A nanobody against an ACT domain-containing protein from Actinokineospora

We start with a nanobody of 119 residues, modelled against the strands and neighbouring loops of its target, an ACT domain-containing protein from Actinokineospora. Every structure and every shift in binding here comes from computation, not measurement.

The target sequence, possibly a single domain of the protein: MPKYAKAAAKPRNFAIILAGHVTADGIVKIIGALRAIGPGPVTQQPDHILARITWNTGLADLANLKLKLEAAAEERDAVDEIDLLG

The starting nanobody: QVQLVESGGGLVQAGGTLKLSCAASGSTSNAVVEAWYRQAPGKQRELVASINRGGRIYYADSVKGRFTISKDNAENTLYLRMNSLKPEDTAVYYCKALIRERNSYNSYWGQGTQVTVSS

Computed backbone of the complex, before any changes:
């Protein structure tokens, strides 16, 4: 029986800062991964992506999101950082 | 508000050197990315070089080994030193700062400085 729930996790706005070398194909794959996490809006800008997703906001959690998005892109170091907007 | 002003462009012979400057009025302490772009006539603006706030530097393949981006935080000025210039480097060069402001990101662009490389 779980003694805790995912009550702290709620939709939040994130900025995904793209590395300068990331390709258009890599960006499409990152967007796809973000949309698979949740139904919130995902908006592409020239050098970053804005996404509303449900993800934990601790430092390790953001690092894990970064790794997940980089794996999706299939491009080394495709994401410079992920920023919590609120 | 942040205003960015480029300088240092001009006419130079192939093989020459130029140093571009981008002076910022206002704080860039919240800049996430500071970058140089260029646009040749009839072409799309392209990223040339960037520095992120962690200090990671990117160069386009076409300029790698010839151009050096740097930032002087005391002077609030971004630089692009361009060595071994080629005619295909001819373009208007723009600096850009992507700045986190509260719950949004804003892009600030300079007016551009013309670089012309003659053979």
């Amino acid at each position: 029986m779980p003694k805790y729930a995912k009550a702290a996790a709620k939709p939040r706005n994130f900025a995904i800062i793209l590395a300068g070398h990331v390709t258009a194909d890599g960006i499409v794959k990152i967007i796809g991964a973000l949309r698979a996490i949740g139904p919130g809006p995902v908006t592409q800008q020239p050098d970053h992506i804005l996404a509303r997703i449900t993800w934990n906001t601790g430092l390790a959690d953001l690092a894990n999101l970064k790794l997940k998005l980089e794996a999706a892109a299939e491009e080394r170091d495709a994401v410079d950082e992920i920023d919590l907007l609120g | 508000q942040v205003q960015l002003v480029e300088s240092g462009g001009g006419l130079v012979q192939a093989g020459g050197t130029l140093k571009l400057s981008c002076a910022a009025s206002g704080s860039t302490s919240n800049a996430v990315v500071e970058a140089w772009y260029r646009q040749a006539p009839g072409k799309q603006r392209e990223l040339v070089a960037s520095i992120n706030r962690g200090g990671r530097i990117y160069y386009a393949d076409s300029v790698k080994g010839r151009f050096t981006i740097s930032k002087d935080n005391a002077e609030n000025t971004l630089y692009l030193r361009m060595n071994s210039l080629k005619p295909e480097d001819t373009a208007v060069y723009y600096c850009k700062a992507l700045i986190r402001e509260r719950n949004s990101y804003n892009s600030y662009w300079g007016q551009g400085t013309q670089v012309t490389v003659s053979s």

Numbering runs sequentially along each chain, not by an antibody scheme. From the binder's CDR2, Asn52 and Arg56 meet target Asp80, while Arg53 pairs with target Glu81 and Asp83. From CDR3, Lys96 pairs with target Asp47 and Arg100 with target Asp83, Leu98 rests on target His48, and Tyr105 lies across the strands. Val32 of CDR1 touches target Ile17, framework Leu47 meets target Gly20, and Tyr58 of CDR2 covers target Gly20 and His21. Each mutant is made from, and compared with, the best design so far, which we call the template.

1. The first mutant, p.Arg53Tyr/p.Leu98Ile/p.Arg100Leu, is predicted to destabilize the complex. Both arginines form salt bridges to target Asp83 in the template, and neither replacement is charged; isoleucine also reshapes the side chain beside target His48. Lost charge pairing is a plausible cause, but the mutant has no reliable pose to inspect.

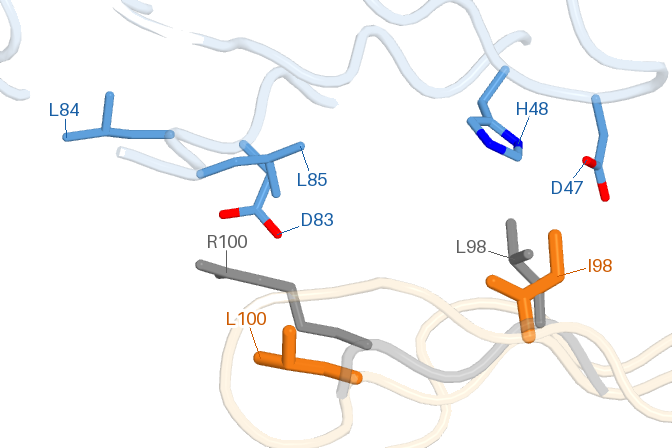
Binder changes p.Arg100Leu/p.Leu98Ile laid onto the template's pose, with old side chains gray, new ones orange, and target Asp47, His48, Asp83, Leu84 and Leu85 blue. Each close-up shows one of several predicted models, with close polar atoms joined by dashes; only those that persist from model to model count as bonds in the text.

2. With p.Asn52Tyr/p.Arg100Gln, the prediction is a less stable complex. A bulky ring replaces the small amide that hydrogen-bonds to target Asp80, and glutamine cannot keep the salt bridge to target Asp83. Either could matter, and the new contacts remain uncertain.

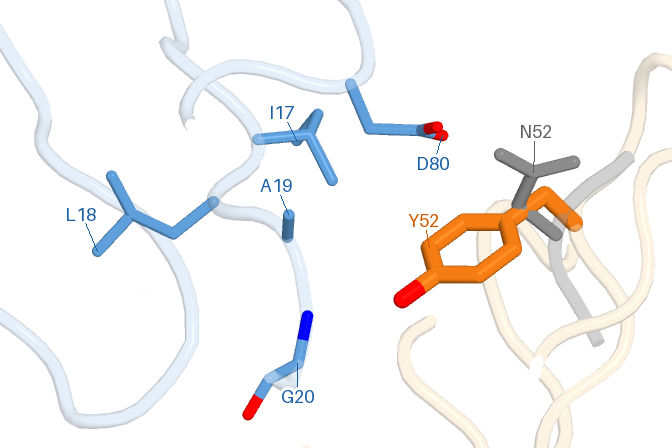
Binder change p.Asn52Tyr, with target Ile17, Ala19, Gly20 and Asp80.

3. Next, p.Leu98Tyr/p.Tyr105Asn is predicted to destabilize the complex. The template's Tyr105 covers target Ala15, Ile17 and Leu85 and hydrogen-bonds to target Asp83. Asparagine is probably too small and polar for that surface, and tyrosine at 98 may crowd target His48, though we have no dependable pose to check.

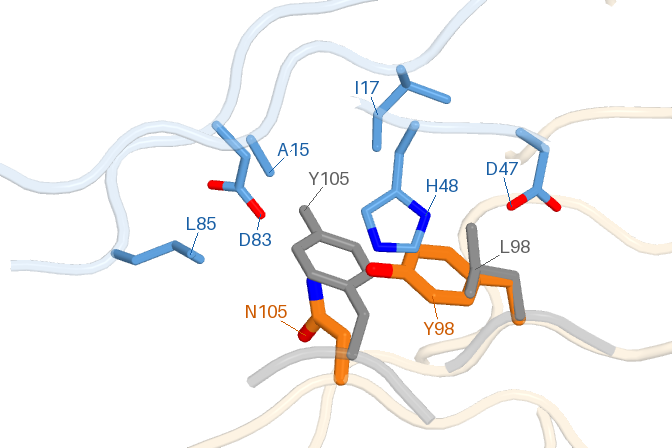
Binder changes p.Tyr105Asn/p.Leu98Tyr overlaid on the template's pose, with target Ala15, Ile17, His48, Asp83 and Leu85.

4. For p.Arg53Asn/p.Lys96Ser/p.Asn103Gly, predicted stability falls. The binder gives up charges facing target Glu81, Asp83 and Asp47, along with a CDR3 side chain that only grazes target Leu85. The charges seem the likelier explanation, but this mutant cannot be placed with confidence.

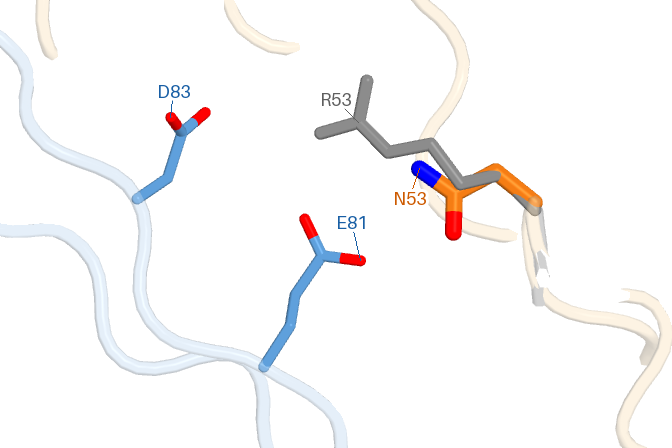
Binder change p.Arg53Asn overlaid on the template's pose, with target Glu81 and Asp83.

5. The single change p.Asn52Thr is predicted to leave stability about the same. Threonine keeps the hydrogen bond to target Asp80 and nestles against it, while binder Leu98 picks up target Asp47. Another small polar side chain apparently serves equally well, and the template keeps Asn52.

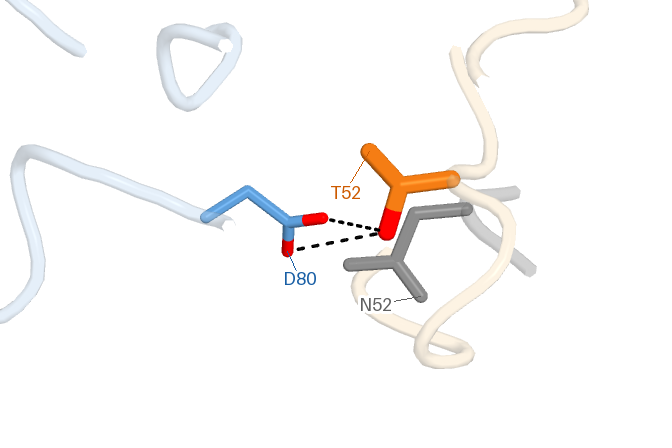
Binder change p.Asn52Thr, with target Asp80.

6. Combining p.Asn52Val/p.Arg53Lys/p.Tyr105Lys is predicted to destabilize the complex. Valine's side chain cannot hydrogen-bond to target Asp80, lysine at 53 keeps the charge with less reach, and lysine at 105 removes the ring from a largely nonpolar patch. No trustworthy pose emerges, and we cannot separate these effects.

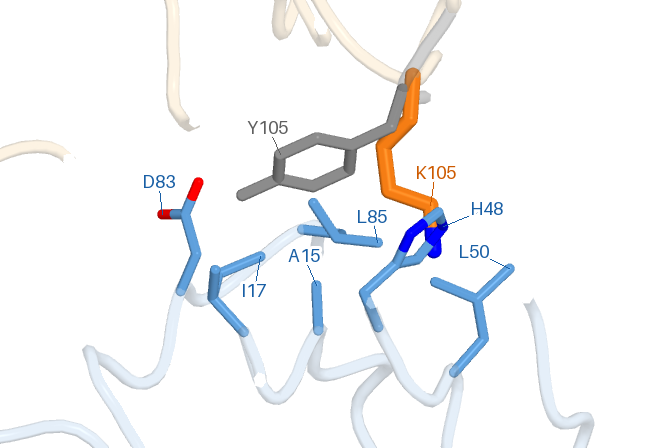
Binder change p.Tyr105Lys overlaid on the template's pose, with target Ala15, Ile17, His48, Leu50, Asp83 and Leu85.

7. On its own, p.Leu98Glu lowers the predicted stability of the complex. Leucine rests against target His48, close to target Asp47. The mutant's placement is uncertain, but we can infer that glutamate sacrifices nonpolar contact and brings like charges together.

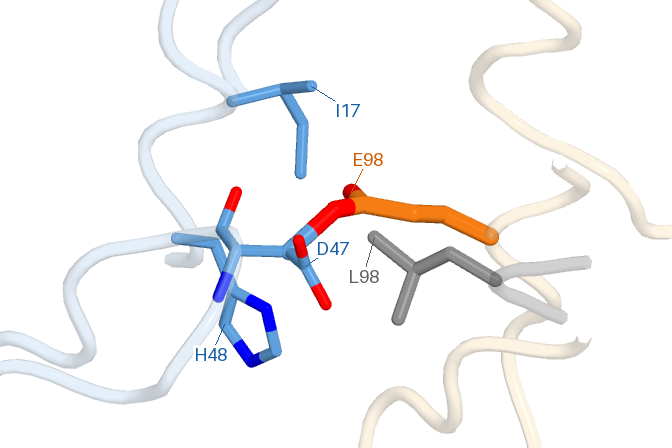
Binder change p.Leu98Glu, with target Ile17, Asp47 and His48.

8. The pair p.Leu98Phe/p.Arg100His is expected to destabilize the complex. Histidine, shorter and mostly neutral, is unlikely to reproduce arginine's links to target Asp83 and the backbone of target Leu84. Phenylalanine stays nonpolar but needs more room beside target His48. Without a firm pose, both remain suspects.

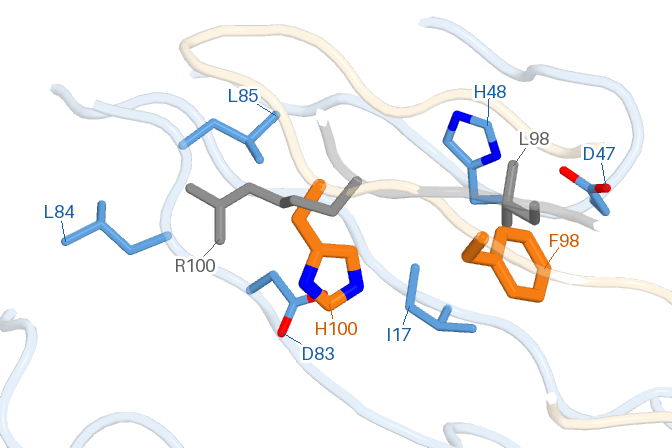
Binder changes p.Arg100His/p.Leu98Phe, with target Asp47, His48, Asp83, Leu84 and Leu85.

9. Now take p.Arg53Asn/p.Asn103Trp/p.Tyr105Ala, which is predicted to destabilize the complex. It removes both the charge facing target Glu81 and the ring over target Ala15 and Ile17. A tryptophan at 103, near target Leu85 in the template, apparently fails to compensate, although its position is unresolved.

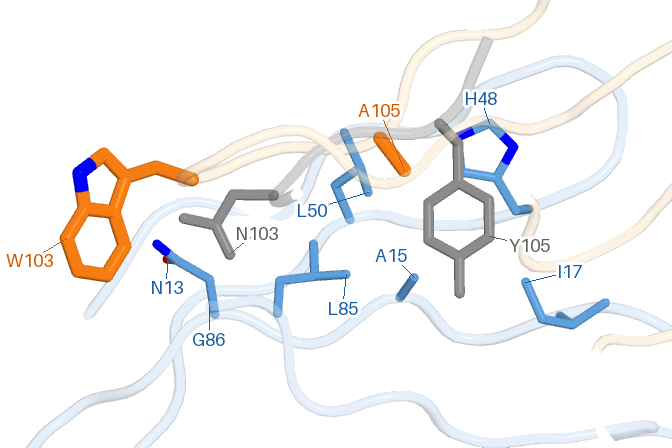
Binder changes p.Tyr105Ala/p.Asn103Trp, with target Asn13, Ala15, Ile17, His48 and Leu85.

10. With p.Arg56Lys, predicted stability is essentially unchanged. The salt bridge moves from target Asp80 to target Asp77. Binder Asn52 loses its hydrogen bond and Tyr58 leaves target Gly20, while binder Ser107 and Leu98 gain target Asp47 and Val32 gains target Glu81. These exchanges seem to cancel, so Arg56 stays.

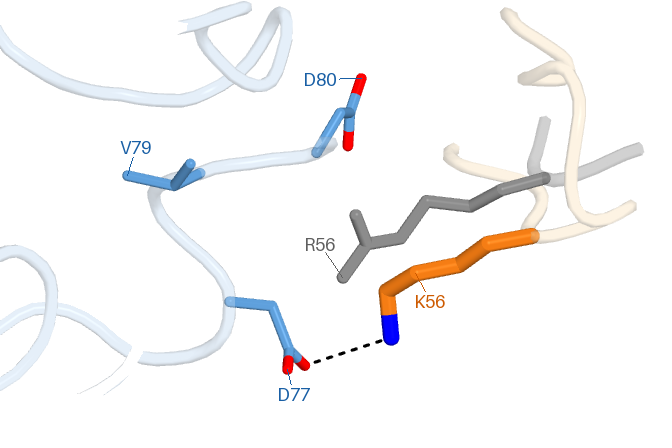
Binder change p.Arg56Lys, with target Asp77, Val79 and Asp80.

11. The mutant p.Asn52Asp/p.Lys96Tyr/p.Leu98Glu is computed to form a less stable complex. It puts one acid beside target Asp80 and another near target Asp47, while removing the lysine that pairs with the latter. Repulsion is a reasonable inference, with no settled pose to confirm it.

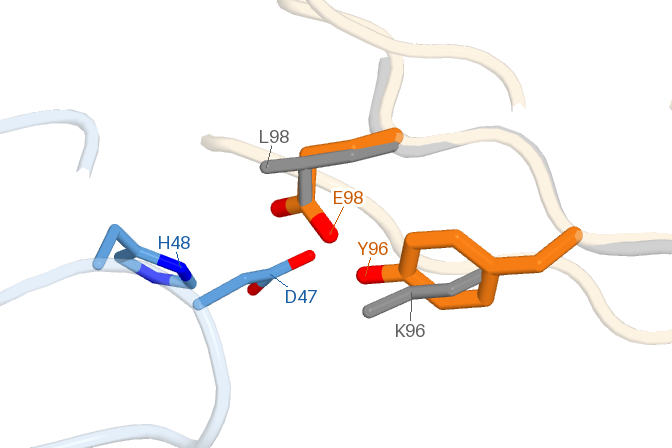
Binder changes p.Leu98Glu/p.Lys96Tyr overlaid on the template's pose, with target Asp47 and His48.

12. The pair p.Val33Thr/p.Ser107Thr is predicted to stabilize the complex. In CDR1, Val33 only brushes target Ile17, whereas the similarly shaped threonine offers a hydroxyl and hydrogen-bonds to target Asp80. In CDR3, Ser107 has no lasting contact, but Thr107 hydrogen-bonds to target Asp47, which binder Leu98 now touches too. Together these gains presumably outweigh binder Tyr58 leaving target Gly20 and Tyr105 leaving target Leu85. Both changes enter the template.

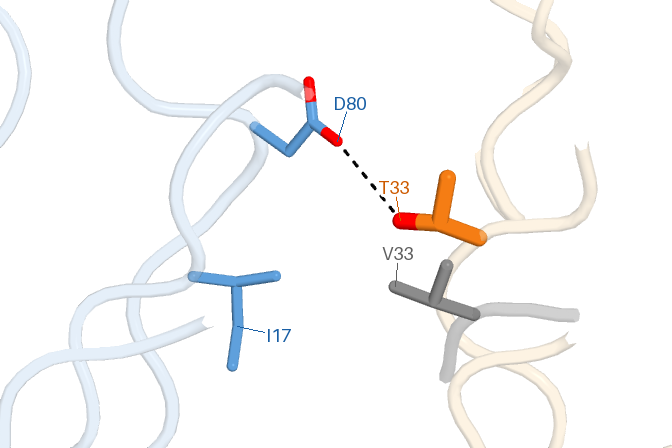
Binder change p.Val33Thr, with target Ile17 and Asp80.

13. For p.Ala31Ile/p.Arg102Gly/p.Ser104Thr, the prediction is a more stable complex. None of these CDR1 and CDR3 positions holds a steady contact with the target, before or after. Binder Tyr105 regains target Leu85 and Arg56 loses its packing against target Asp77, but the contacts do not really explain the result. All three changes are carried forward.

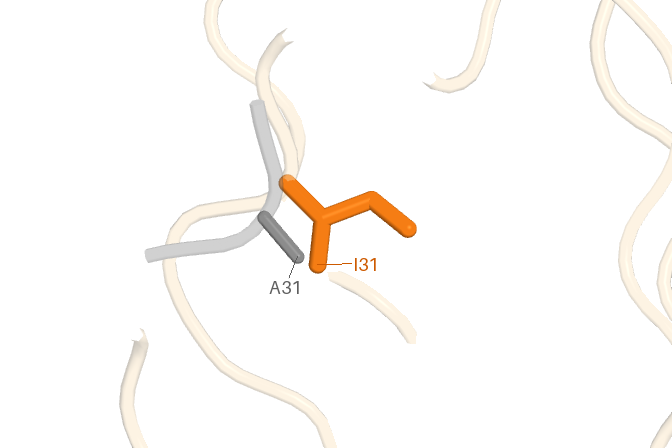
Binder change p.Ala31Ile, with no target residue near enough to be drawn.

14. Introducing p.Arg53Asn/p.Tyr58His/p.Asn103Leu is predicted to destabilize the complex greatly. Asn53 loses touch with the target, where arginine bridges Glu81 and Asp83. His58 stays against target His21 and adds a hydrogen bond, Leu103 skims target Leu85 as asparagine does, and binder Tyr105 slips off that leucine. The lost salt bridges are the likeliest cause, though no mutant isolates them.

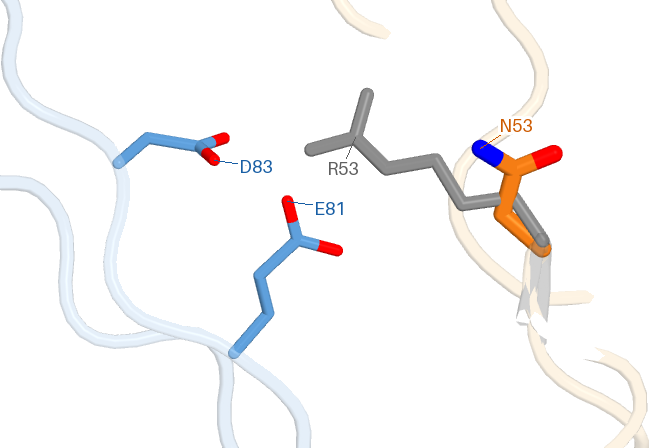
Binder change p.Arg53Asn, with target Glu81 and Asp83.

15. By itself, p.Arg100Ile brings a large drop in predicted stability. Isoleucine cannot form the template's salt bridge to target Asp83, and no convincing pose remains. Here the loss belongs to one position, suggesting a need for a long, positive side chain, consistent with the earlier mutants carrying leucine, glutamine or histidine there.

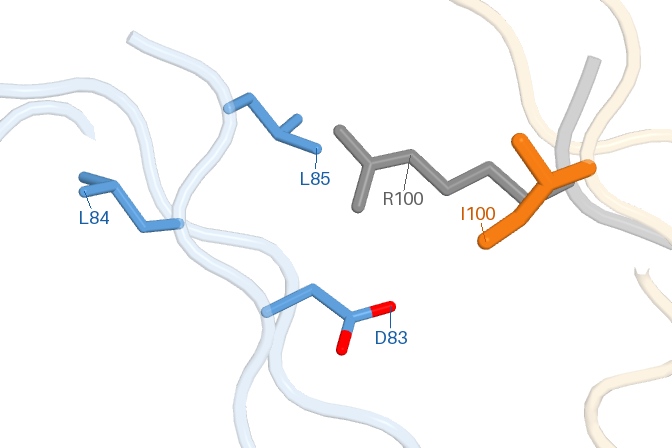
Binder change p.Arg100Ile overlaid on the template's pose, with target Asp83, Leu84 and Leu85.

16. The single change p.Val32Ala is predicted to stabilize the complex. Valine leans on target Ile17, which alanine scarcely reaches. Binder Arg56, Leu98 and Arg100 gain packing against target Asp77, His48 and Asp83 respectively, while binder Arg53 gives up its bridge to that aspartate. Perhaps the smaller side chain lets the other loops settle closer. This mutant becomes the template.

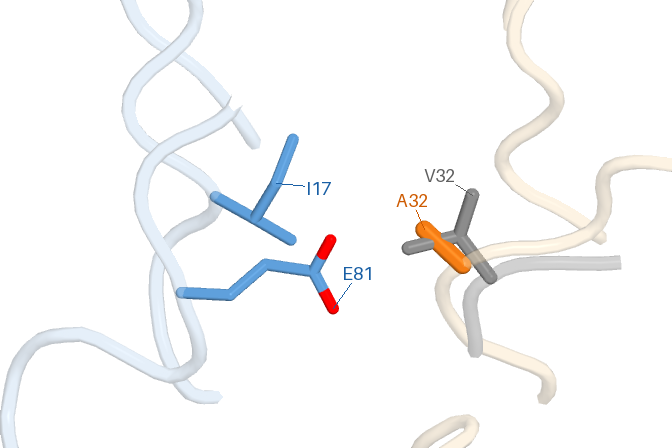
Binder change p.Val32Ala, with target Ile17 and Glu81.

The best design overall carries p.Ala31Ile/p.Val32Ala/p.Val33Thr/p.Arg102Gly/p.Ser104Thr/p.Ser107Thr. It is predicted to form a far more stable complex than the starting nanobody, with moderate confidence in the modelled interface.

Its sequence: QVQLVESGGGLVQAGGTLKLSCAASGSTSNIATEAWYRQAPGKQRELVASINRGGRIYYADSVKGRFTISKDNAENTLYLRMNSLKPEDTAVYYCKALIREGNTYNTYWGQGTQVTVSS

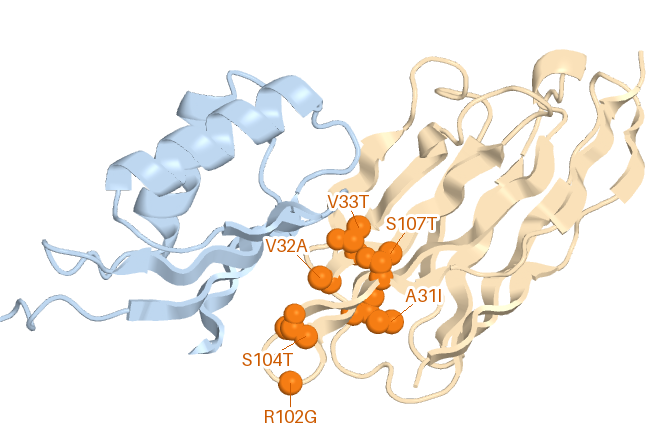
The whole final complex, with the target pale blue, the binder pale orange, and side chains that differ from the start as orange spheres.

So what does this target want? The predictions favor positive side chains facing its acids: Arg100 at target Asp83 most clearly and, on the evidence of combined changes, Arg53 at target Glu81 and Lys96 at target Asp47. At binder position 56, arginine and lysine do about equally well. Small, neutral hydrogen-bond donors complete the pattern, with asparagine or threonine at 52 and threonine at 33 facing target Asp80, and threonine at 107 facing target Asp47.

Among the nonpolar contacts, the predictions favor keeping Tyr105 over target Ala15, Ile17 and Leu85, though it is never changed alone, keeping Leu98 against target His48, and choosing alanine over valine at binder position 32. They argue against removing the interface's positive charges, placing an acid near the target's aspartates, or trading the ring at 105 for a small or charged side chain.